# A nanobody against an archaeal MoaD/ThiS family protein

A lysine stood at the entrance to a short loop, just past the end of a strand and a few residues ahead of a helix. Strand, loop and helix together made up the site examined here, on a MoaD/ThiS family protein from Thermoprotei. The binder was a nanobody. All structures and binding outcomes below were computed, and none was measured in an experiment.

Target sequence: MVVVKVFGYIADIVGWDEKSVDVKGEAELRELLESIVEQEKLVRIIELIGKGQAKILVNGVEASLSTIMQQGDEVAIIPLPSGG

Starting nanobody: QVQLVESGGGLVQAGGSLRLSCAASGRSASSYNMGWFRQAPGKERESVAAIDSRGHLIHYADSVKGRFTISRDNSKNTVYLQMNSLKPEDTAVYYCAAYGGNLGTLSEEDGYWGQGTQVTVSS

The two are predicted to dock like this:
């Protein structure tokens, strides 16, 4: 399974701090997030990333929404300090 | 315009297994996320397992992880729930649903529901 952890005020946006998804076939990070985050809230998170106010890590490494998910991956959505 | 028919429910002893099937008919049935939901007497309906339209992403309720397996066969427009190691707490009416929302959550306004199939687990 893939574990998605959400930190700080981003957990308040999505309404949870951790979810798990089993990946049986090819799936991009975008598709995985679309399956567990409401579309409106996902748009907000993507906007925060574009403003440098959040980032997404896969196994501790910054990743794009086109990253292909592997079983056992850990996804983290983390807030960044204002100013950078 | 999706019709869903569940089958495979019944009476089984604790520790036993059942396999539920949900046959979907109608155009574009394969384009929906599919899921199993259940409602026990006196309780609200809850998500059990869900699978995306491609069969690539799956979500399970914590109470069934490791015991239940959802799968789908888009060539037959059918989704399955293999239930192993059944407990009396699994007793409920099980409903199949087809919907466009998030795995593990259901908006009744965007979904199609089957009639339900009773699963009864005796101790």
């Amino acid at each position: 399974m893939v574990v998605v952890k959400v930190f700080g005020y981003i957990a308040d946006i999505v309404g949870w701090d951790e979810k798990s998804v089993d990946v049986k076939g090819e799936a991009e990070l975008r598709e995985l997030l679309e399956s567990i985050v409401e579309q409106e809230k996902l748009v907000r998170i993507i906007e925060l990333i574009g403003k440098g106010q959040a980032k997404i890590l896969v196994n501790g490494v910054e990743a794009s929404l086109s990253t292909i998910m592997q079983q056992g991956d850990e996804v983290a959505i983390i807030p960044l300090p204002s100013g950078g | 315009q999706v019709q869903l028919v569940e089958s495979g429910g019944g009476l089984v002893q604790a520790g036993g297994s059942l396999r539920l099937s949900c046959a979907a008919s109608g155009r574009s049935a394969s384009s929906y996320n599919m899921g199993w939901f259940r409602q026990a007497p006196g309780k609200e309906r809850e998500s059990v397992a869900a699978i995306d339209s491609r069969g690539h992403l799956i979500h399970y309720a914590d109470s069934v992880k490791g015991r239940f397996t959802i799968s789908r066969d888009n060539s037959k427009n059918t989704v399955y729930l293999q239930m192993n190691s059944l407990k009396p707490e699994d007793t409920a009416v099980y409903y199949c649903a087809a919907y466009g929302g998030n795995l593990g959550t259901l908006s009744e306004e965007d979904g199609y529901w089957g009639q339900g199939t009773q699963v009864t687990v005796s101790s």

Numbering ran sequentially along each chain, without an antibody scheme. Initially, the nanobody's CDR2 loop lay along target residues Val21 to Ala27 and reached Glu31 on the helix, while CDR3 met target Ser35 to Val37. At each step, a script mutated the best design so far, the incumbent, and the variant was compared with it.

## Step 1: p.Ile58Ala

The p.Ile58Ala variant was predicted to bind the target far better, and it became the incumbent. In CDR2, Ile58 had paired its backbone with target Asp22 and rested its side chain on Lys24. Alanine kept the backbone hydrogen bond but gave up the packing. Target Lys24 instead met nanobody Ile51 and hydrogen-bonded to the backbone of Ile70, while nanobody His59 bonded to the backbone of target Ser20. The smaller side chain probably let the lysine settle against the nanobody.

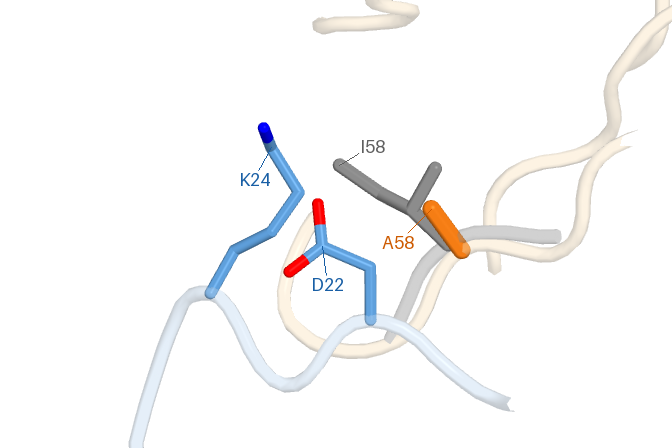
The p.Ile58Ala mutation beside target Asp22 and Lys24, with the old side chain gray, the new one orange and target residues blue. Dashes in these pictures mark polar contacts in a single prediction; a bond that most other predictions lack is treated as absent in the text.

## Step 2: p.Arg54Pro

With the incumbent as the baseline, p.Arg54Pro sharply lowered predicted affinity. Arg54 of CDR2 had formed a salt bridge with target Glu31, whereas proline made no lasting contact. New CDR3 contacts with target Val37 and Glu38 did not compensate. The lost charge pair was the likely cause, although proline may also have strained the loop.

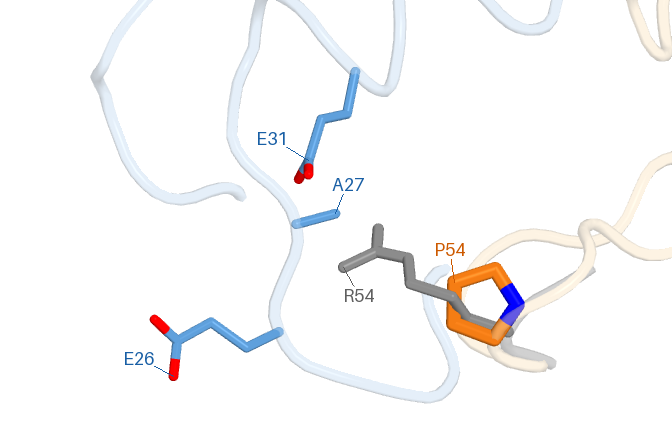
The p.Arg54Pro mutation with target Glu26, Ala27 and Glu31.

## Step 3: p.Arg54Ile/p.Gly55Leu/p.Asn102Ser

Between p.Arg54Ile/p.Gly55Leu/p.Asn102Ser and the incumbent, the predicted binding advantage lay heavily with the incumbent. The variant could not be placed reliably on the target. It lacked the arginine that paired with target Glu31, carried bulk where Gly55 had grazed Lys24, and shortened the CDR3 residue that lay against Ser35 and Ile36. These effects could not be separated.

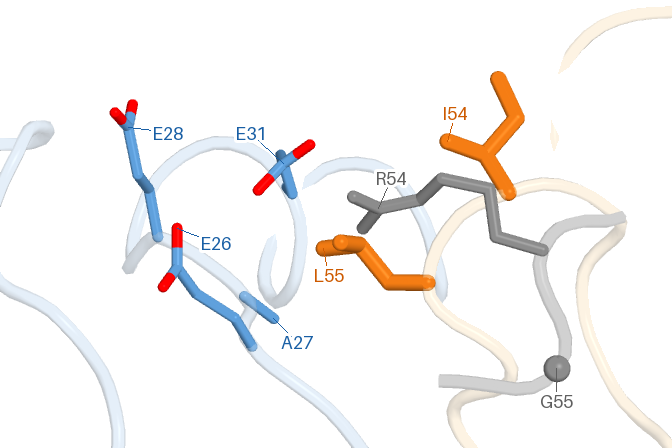
The p.Arg54Ile/p.Gly55Leu mutations, overlaid on the earlier pose, with target Glu26, Ala27, Glu28 and Glu31.

## Step 4: p.Ala58Ile/p.Gly111Ala

The computed affinity of p.Ala58Ile/p.Gly111Ala, set against the incumbent, came out far behind. No dependable binding geometry emerged. Gly111 in CDR3 had made no steady contact, so the return of isoleucine beside target Asp22 and Lys24, undoing step 1, was the more natural suspect.

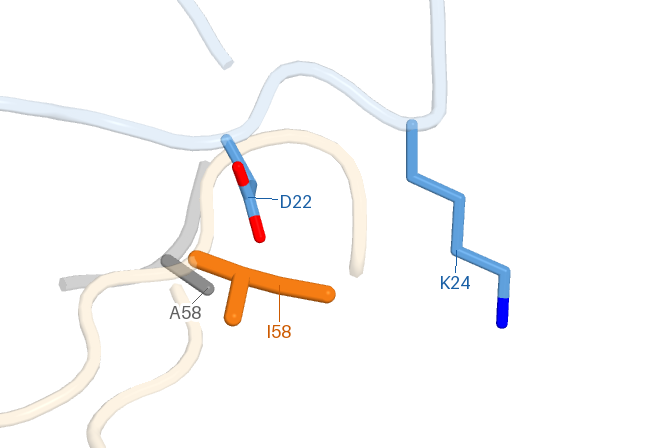
The p.Ala58Ile mutation with target Asp22 and Lys24.

## Step 5: p.Leu57Lys/p.Ala58Gln

The p.Leu57Lys/p.Ala58Gln variant was expected to bind far worse. Its position on the target was left uncertain. Leu57 of CDR2 had nestled against target Val21, Val23 and Ala27, a nonpolar patch ill suited to a charged lysine. Glutamine also added bulk at position 58, and either mutation might have been responsible.

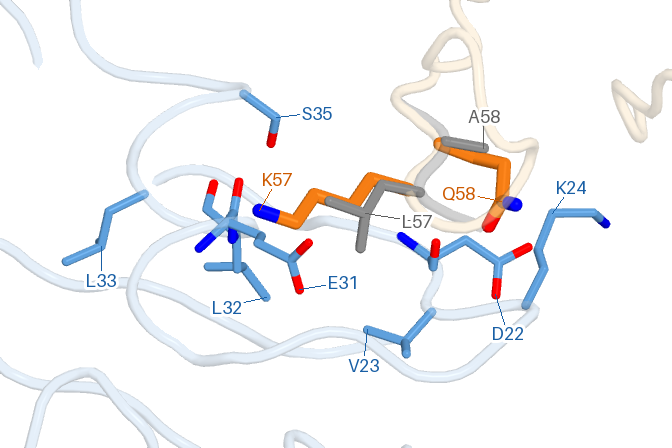
The p.Leu57Lys/p.Ala58Gln mutations, overlaid on the earlier pose, with target Asp22, Val23, Lys24, Glu31, Leu32, Leu33 and Ser35.

## Step 6: p.Gly55Ala

Relative to the incumbent, p.Gly55Ala greatly reduced modelled affinity. Both residues only brushed target Lys24, and nanobody Ala58 even gained packing against it, so the contacts did not explain the loss. Glycine permits backbone angles that other residues disfavor, and the CDR2 turn may have needed them.

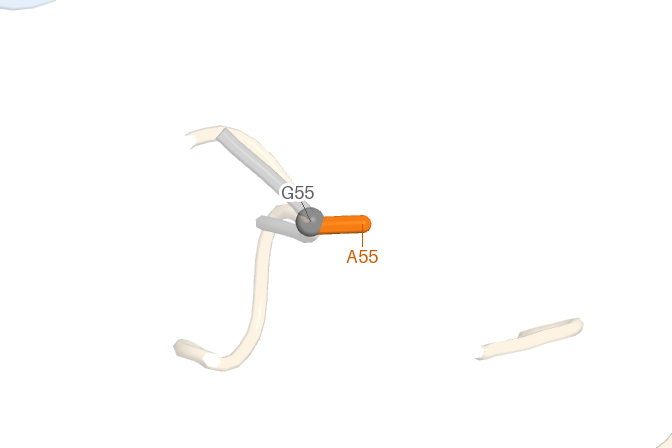
The p.Gly55Ala mutation, with no target residue near enough to be drawn.

## Step 7: p.Leu103Asn

Comparing p.Leu103Asn with the incumbent gave the incumbent a wide advantage in predicted binding. Leu103 of CDR3 had packed against target Ser35 and shared a backbone hydrogen bond with it. The variant sat in a different pose, with asparagine only skimming target Asp12. Leucine's nonpolar bulk had probably helped to seat CDR3 on the helix.

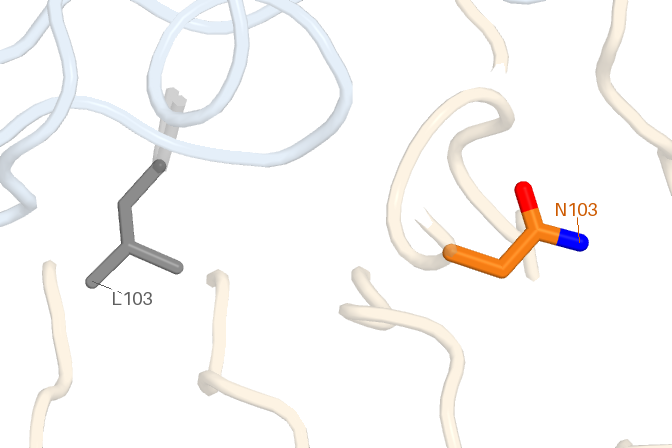
The p.Leu103Asn mutation, with the old binder overlaid on the new pose and no target residue near enough to be drawn.

## Step 8: p.Ile51Phe/p.Gly55Ile/p.Leu103Gly

The predicted affinity of p.Ile51Phe/p.Gly55Ile/p.Leu103Gly fell well short of the incumbent's. No trustworthy complex was obtained. The mutations enlarged the CDR2 residue touching target Lys24, replaced the turn's glycine and removed the side chain covering target Ser35. Each was a plausible liability, but none could be singled out.

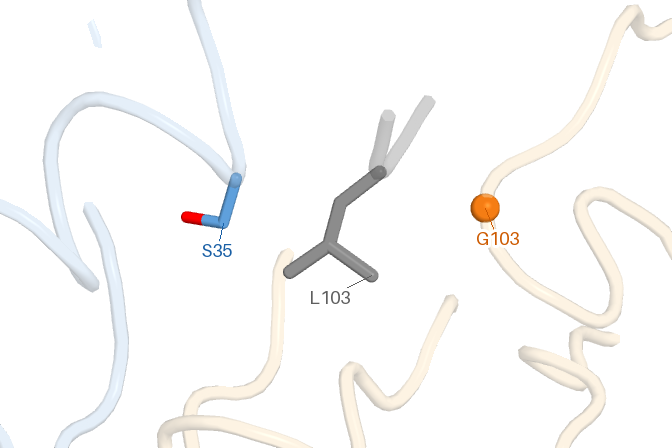
The p.Leu103Gly mutation, overlaid on the earlier pose, with target Ser35.

## Step 9: p.His56Val/p.Asn102Thr

The p.His56Val/p.Asn102Thr variant was predicted to bind better, and both mutations were carried forward. In CDR2, valine kept histidine's backbone bond to target Lys24 and its packing on Gly25, but lost hydrogen bonds to the Gly25 and Glu26 backbone. Nanobody His59 also released target Ser20. In CDR3, threonine extended asparagine's packing on target Ser35 and Ile36 to Val37 and Glu38. That broader fit may have outweighed the losses, though this step isolated neither mutation.

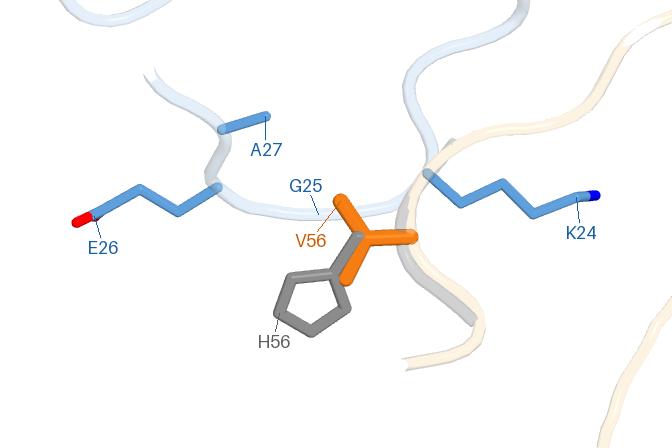
The p.His56Val mutation with target Lys24, Gly25, Glu26 and Ala27.

## Step 10: p.Gly104Thr

Taking the new incumbent as the baseline, p.Gly104Thr raised predicted affinity and was retained. Gly104 of CDR3 had made no persistent contact. Threonine both packed against target Lys19 and hydrogen-bonded to it, and neighboring Thr105 came to rest on target Glu38. Its methyl and hydroxyl groups seemed well matched to lysine's hydrocarbon stem and charged tip.

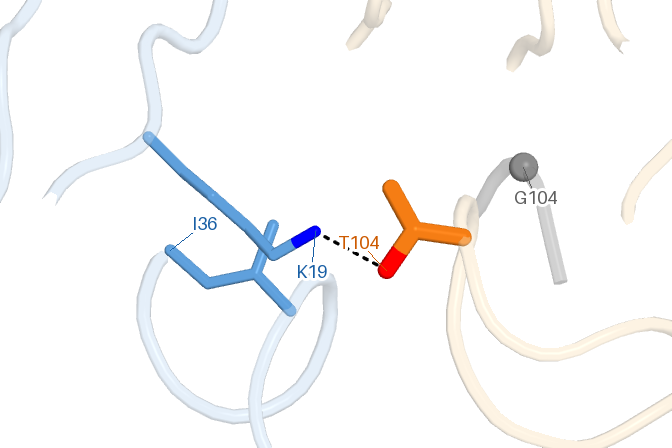
The p.Gly104Thr mutation with target Lys19 and Ile36.

## Step 11: p.Val56Asp/p.Ala58Ile

In modelled binding, the incumbent held a large advantage over p.Val56Asp/p.Ala58Ile. Aspartate added a backbone bond to target Gly25, but brought negative charge against Glu26. Ile58 again packed on target Lys24, which lost its contacts with nanobody Ile51 and Ile70, and framework Tyr60 left target Asp22. Crowding at position 58 fitted the earlier steps, and charge repulsion may have added to it.

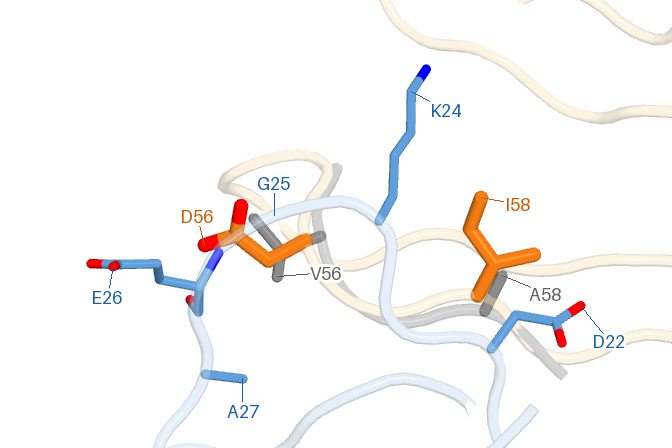
The p.Val56Asp/p.Ala58Ile mutations with target Asp22, Lys24, Gly25, Glu26 and Ala27.

## Step 12: p.Val56His/p.Ala58Thr/p.Thr105Asp

Set against the incumbent, p.Val56His/p.Ala58Thr/p.Thr105Asp came out far behind in computed affinity. Histidine recovered its bonds to the target's Gly25 and Glu26 backbone, and Asp105 traded packing on target Glu38 for a salt bridge with Lys19. However, Thr58 pressed on target Lys24, while nanobody Ile51 and Tyr60 lost hold of Lys24 and Asp22, respectively. Extra polar bonds apparently could not offset a poorer fit, though the blame could not be apportioned.

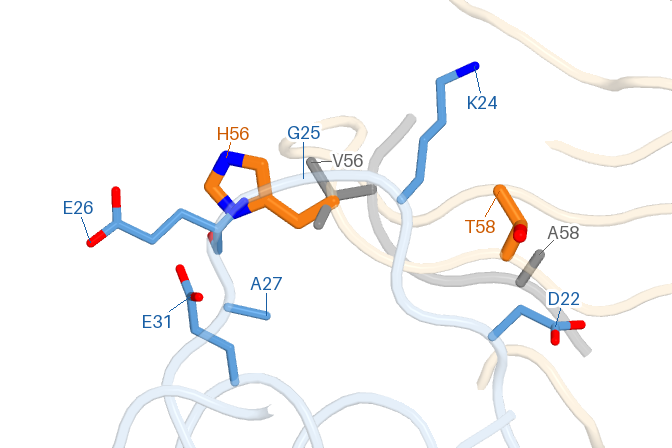
The p.Val56His/p.Ala58Thr mutations with target Asp22, Lys24, Gly25, Glu26, Ala27 and Glu31.

## Step 13: p.Thr102Ser

The p.Thr102Ser variant was expected to bind much more weakly. Threonine had spanned target Ser35 to Glu38, whereas serine reached only Ser35. Nanobody Thr104 also lost its hydrogen bond to target Lys19, and Tyr60 its contact with Asp22. Since serine retains the hydroxyl, threonine's methyl group probably supplied the fit at the end of the helix.

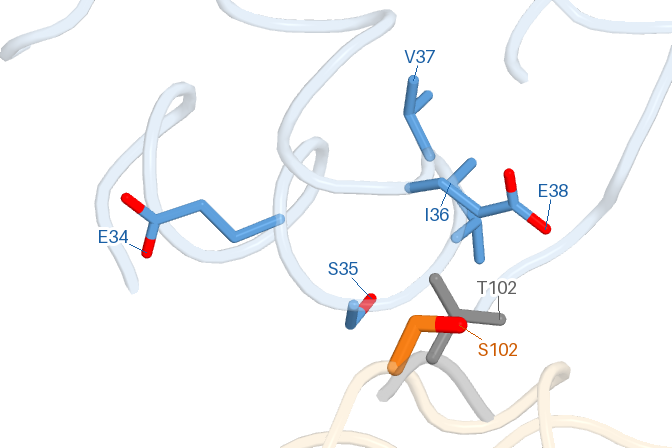
The p.Thr102Ser mutation with target Glu34, Ser35, Ile36, Val37 and Glu38.

## Step 14: p.Arg54His/p.Thr102Asn/p.Leu103Asp

From the incumbent's baseline, p.Arg54His/p.Thr102Asn/p.Leu103Asp lowered predicted affinity steeply. The model found no convincing placement. Histidine, shorter and mostly neutral, was a poor substitute for arginine opposite target Glu31, and both CDR3 residues covering target Ser35 became more polar. Both loops may have lost their footing together.

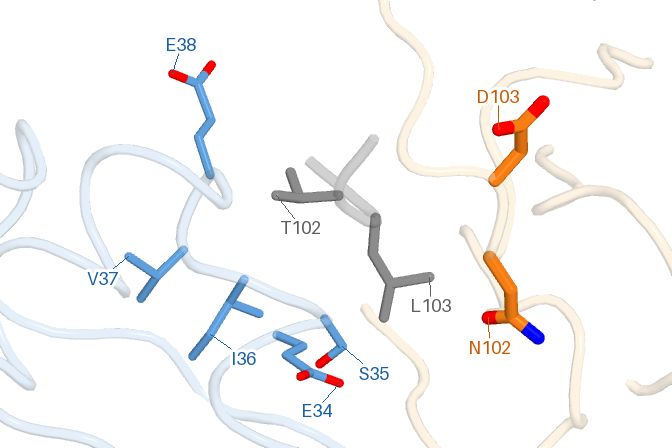
The p.Thr102Asn/p.Leu103Asp mutations, overlaid on the earlier pose, with target Glu34, Ser35, Ile36, Val37 and Glu38.

## Step 15: p.Gly55Trp/p.Ala58Arg

Between p.Gly55Trp/p.Ala58Arg and the incumbent, computed binding strongly favored the incumbent. Tryptophan, like glycine, scarcely met target Lys24. Arginine kept the backbone bond to target Asp22 but lay against the like-charged Lys24. Nanobody Ile51, Leu57 and Tyr60 lost packing on target Lys24, Ala27 and Asp22, respectively, suggesting that one or both bulky residues had unseated CDR2.

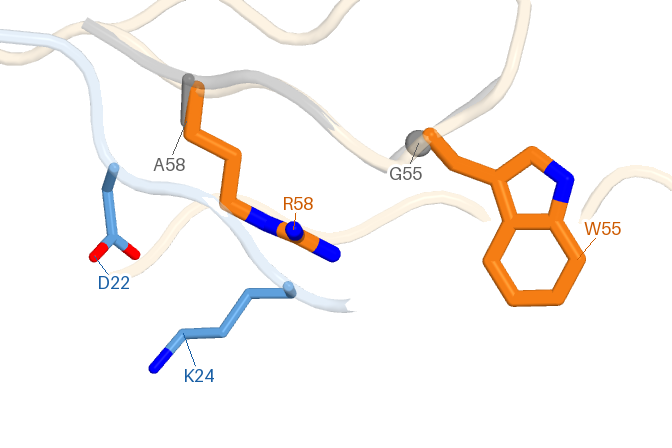
The p.Gly55Trp/p.Ala58Arg mutations with target Asp22 and Lys24.

## Step 16: p.Thr102Asn

The modelled affinity of p.Thr102Asn came out behind the incumbent's. Asparagine still touched target Ser35 and Ile36, but no longer Val37 or Glu38. Nanobody Thr104 lost its bond to target Lys19, and Thr105 its packing on Glu38. This isolated reversal supported a role for threonine in step 9 and suggested that it also positioned its CDR3 neighbors.

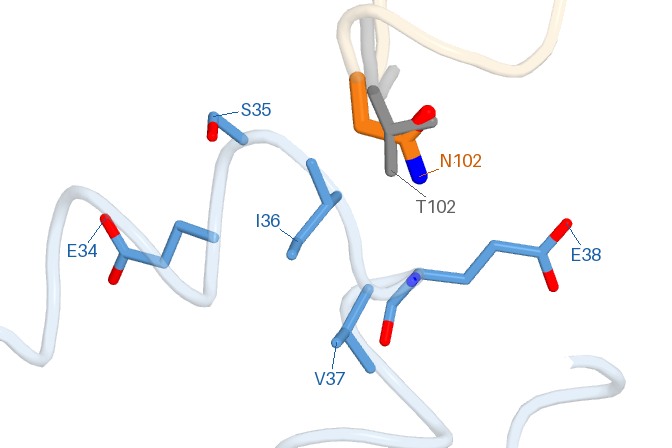
The p.Thr102Asn mutation with target Glu34, Ser35, Ile36, Val37 and Glu38.

## Step 17: p.Thr102Asn/p.Leu103Val

The p.Thr102Asn/p.Leu103Val variant was predicted to bind far worse. Asparagine hydrogen-bonded to the backbone of target Glu34 and Val37 but packed only on Ser35. Valine hardly reached Ser35 and lost leucine's backbone bond to it. Nanobody His59 gained contacts with target Val21 and Ser35, while Thr104 lost its bond to Lys19. The setback exceeded that of asparagine alone, implying that leucine's reach mattered.

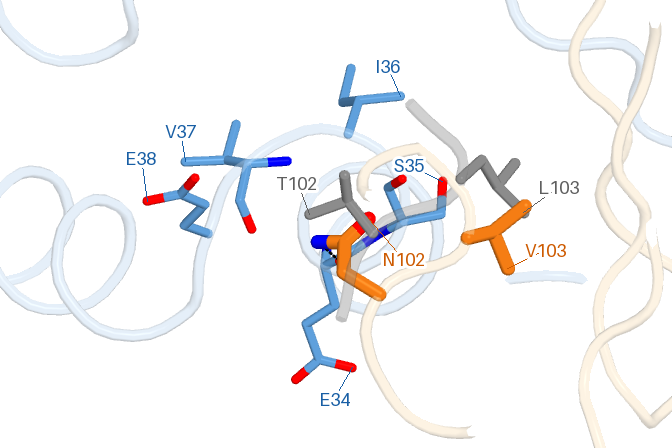
The p.Thr102Asn/p.Leu103Val mutations with target Glu34, Ser35, Ile36, Val37 and Glu38.

## Step 18: p.Gly55Lys

Against the incumbent as baseline, p.Gly55Lys cut expected affinity severely. Lysine made the same glancing contact with target Lys24 as glycine, so the contacts offered no explanation. With small, bulky and charged replacements all faring poorly, a backbone requirement for glycine was the simplest inference.

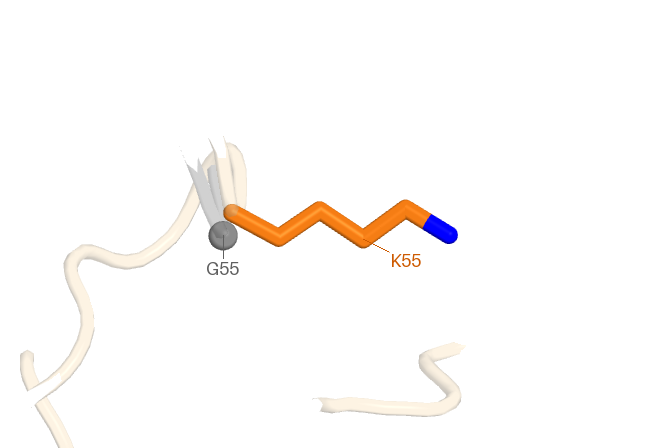
The p.Gly55Lys mutation, with no target residue near enough to be drawn.

## Step 19: p.Asp52Asn/p.Ser107Asp/p.Gly111Ala

Between p.Asp52Asn/p.Ser107Asp/p.Gly111Ala and the incumbent, the predicted binding advantage went to the variant, which was kept. Asp52 of CDR2 had made no steady contact, whereas asparagine hydrogen-bonded to target Glu31. Nanobody Arg54 and Val56 gained bonds to the backbone of target Glu26 and Gly25, respectively, and Leu57 packed on Glu31. CDR3 positions 107 and 111 had no steady contact before or after. Replacing an acid near Glu31 with a neutral donor was the likeliest explanation, but it was not tested alone.

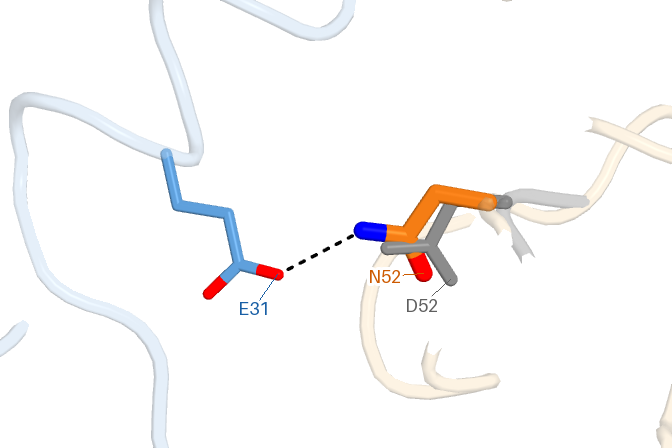
The p.Asp52Asn mutation with target Glu31.

## The resulting design

The best design overall carried p.Asp52Asn/p.His56Val/p.Ile58Ala/p.Asn102Thr/p.Gly104Thr/p.Ser107Asp/p.Gly111Ala. It was predicted to bind far better than the starting nanobody, and its interface was modelled with confidence.

Final nanobody: QVQLVESGGGLVQAGGSLRLSCAASGRSASSYNMGWFRQAPGKERESVAAINSRGVLAHYADSVKGRFTISRDNSKNTVYLQMNSLKPEDTAVYYCAAYGGTLTTLDEEDAYWGQGTQVTVSS

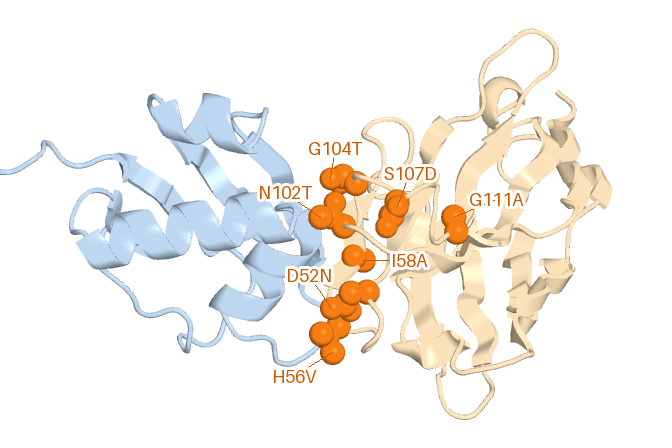
The final complex, with the target pale blue, the nanobody pale orange and side chains that differ from the start as orange spheres.

## What this target wanted from a binder

Along target Asp22 to Gly25, the predictions favored backbone pairing through nanobody positions 56 and 58. A small alanine at 58 apparently left room for target Lys24 to meet Ile51 and Ile70, and every larger residue tried there fared worse. Valine served at 56, though its own contribution was never isolated. Glycine was preferred at 55, probably for the shape of the turn.

Opposite target Glu31, the predictions favored a positive arginine at 54 and, less certainly, a neutral hydrogen-bond donor at 52. Nonpolar Leu57, only ever replaced alongside another mutation, covered target Val21, Val23, Ala27 and Leu32.

At the end of the helix, they favored a compact, branched threonine at 102 across target Ser35 to Glu38, leucine at 103 against Ser35, and threonine at 104 to engage Lys19.

The changes to avoid, by these predictions, were bulk at 58, any side chain at 55, loss of Arg54, serine or asparagine at 102, and shorter or polar residues at 103. Added hydrogen bonds or a new salt bridge did not rescue variants that had lost close packing elsewhere.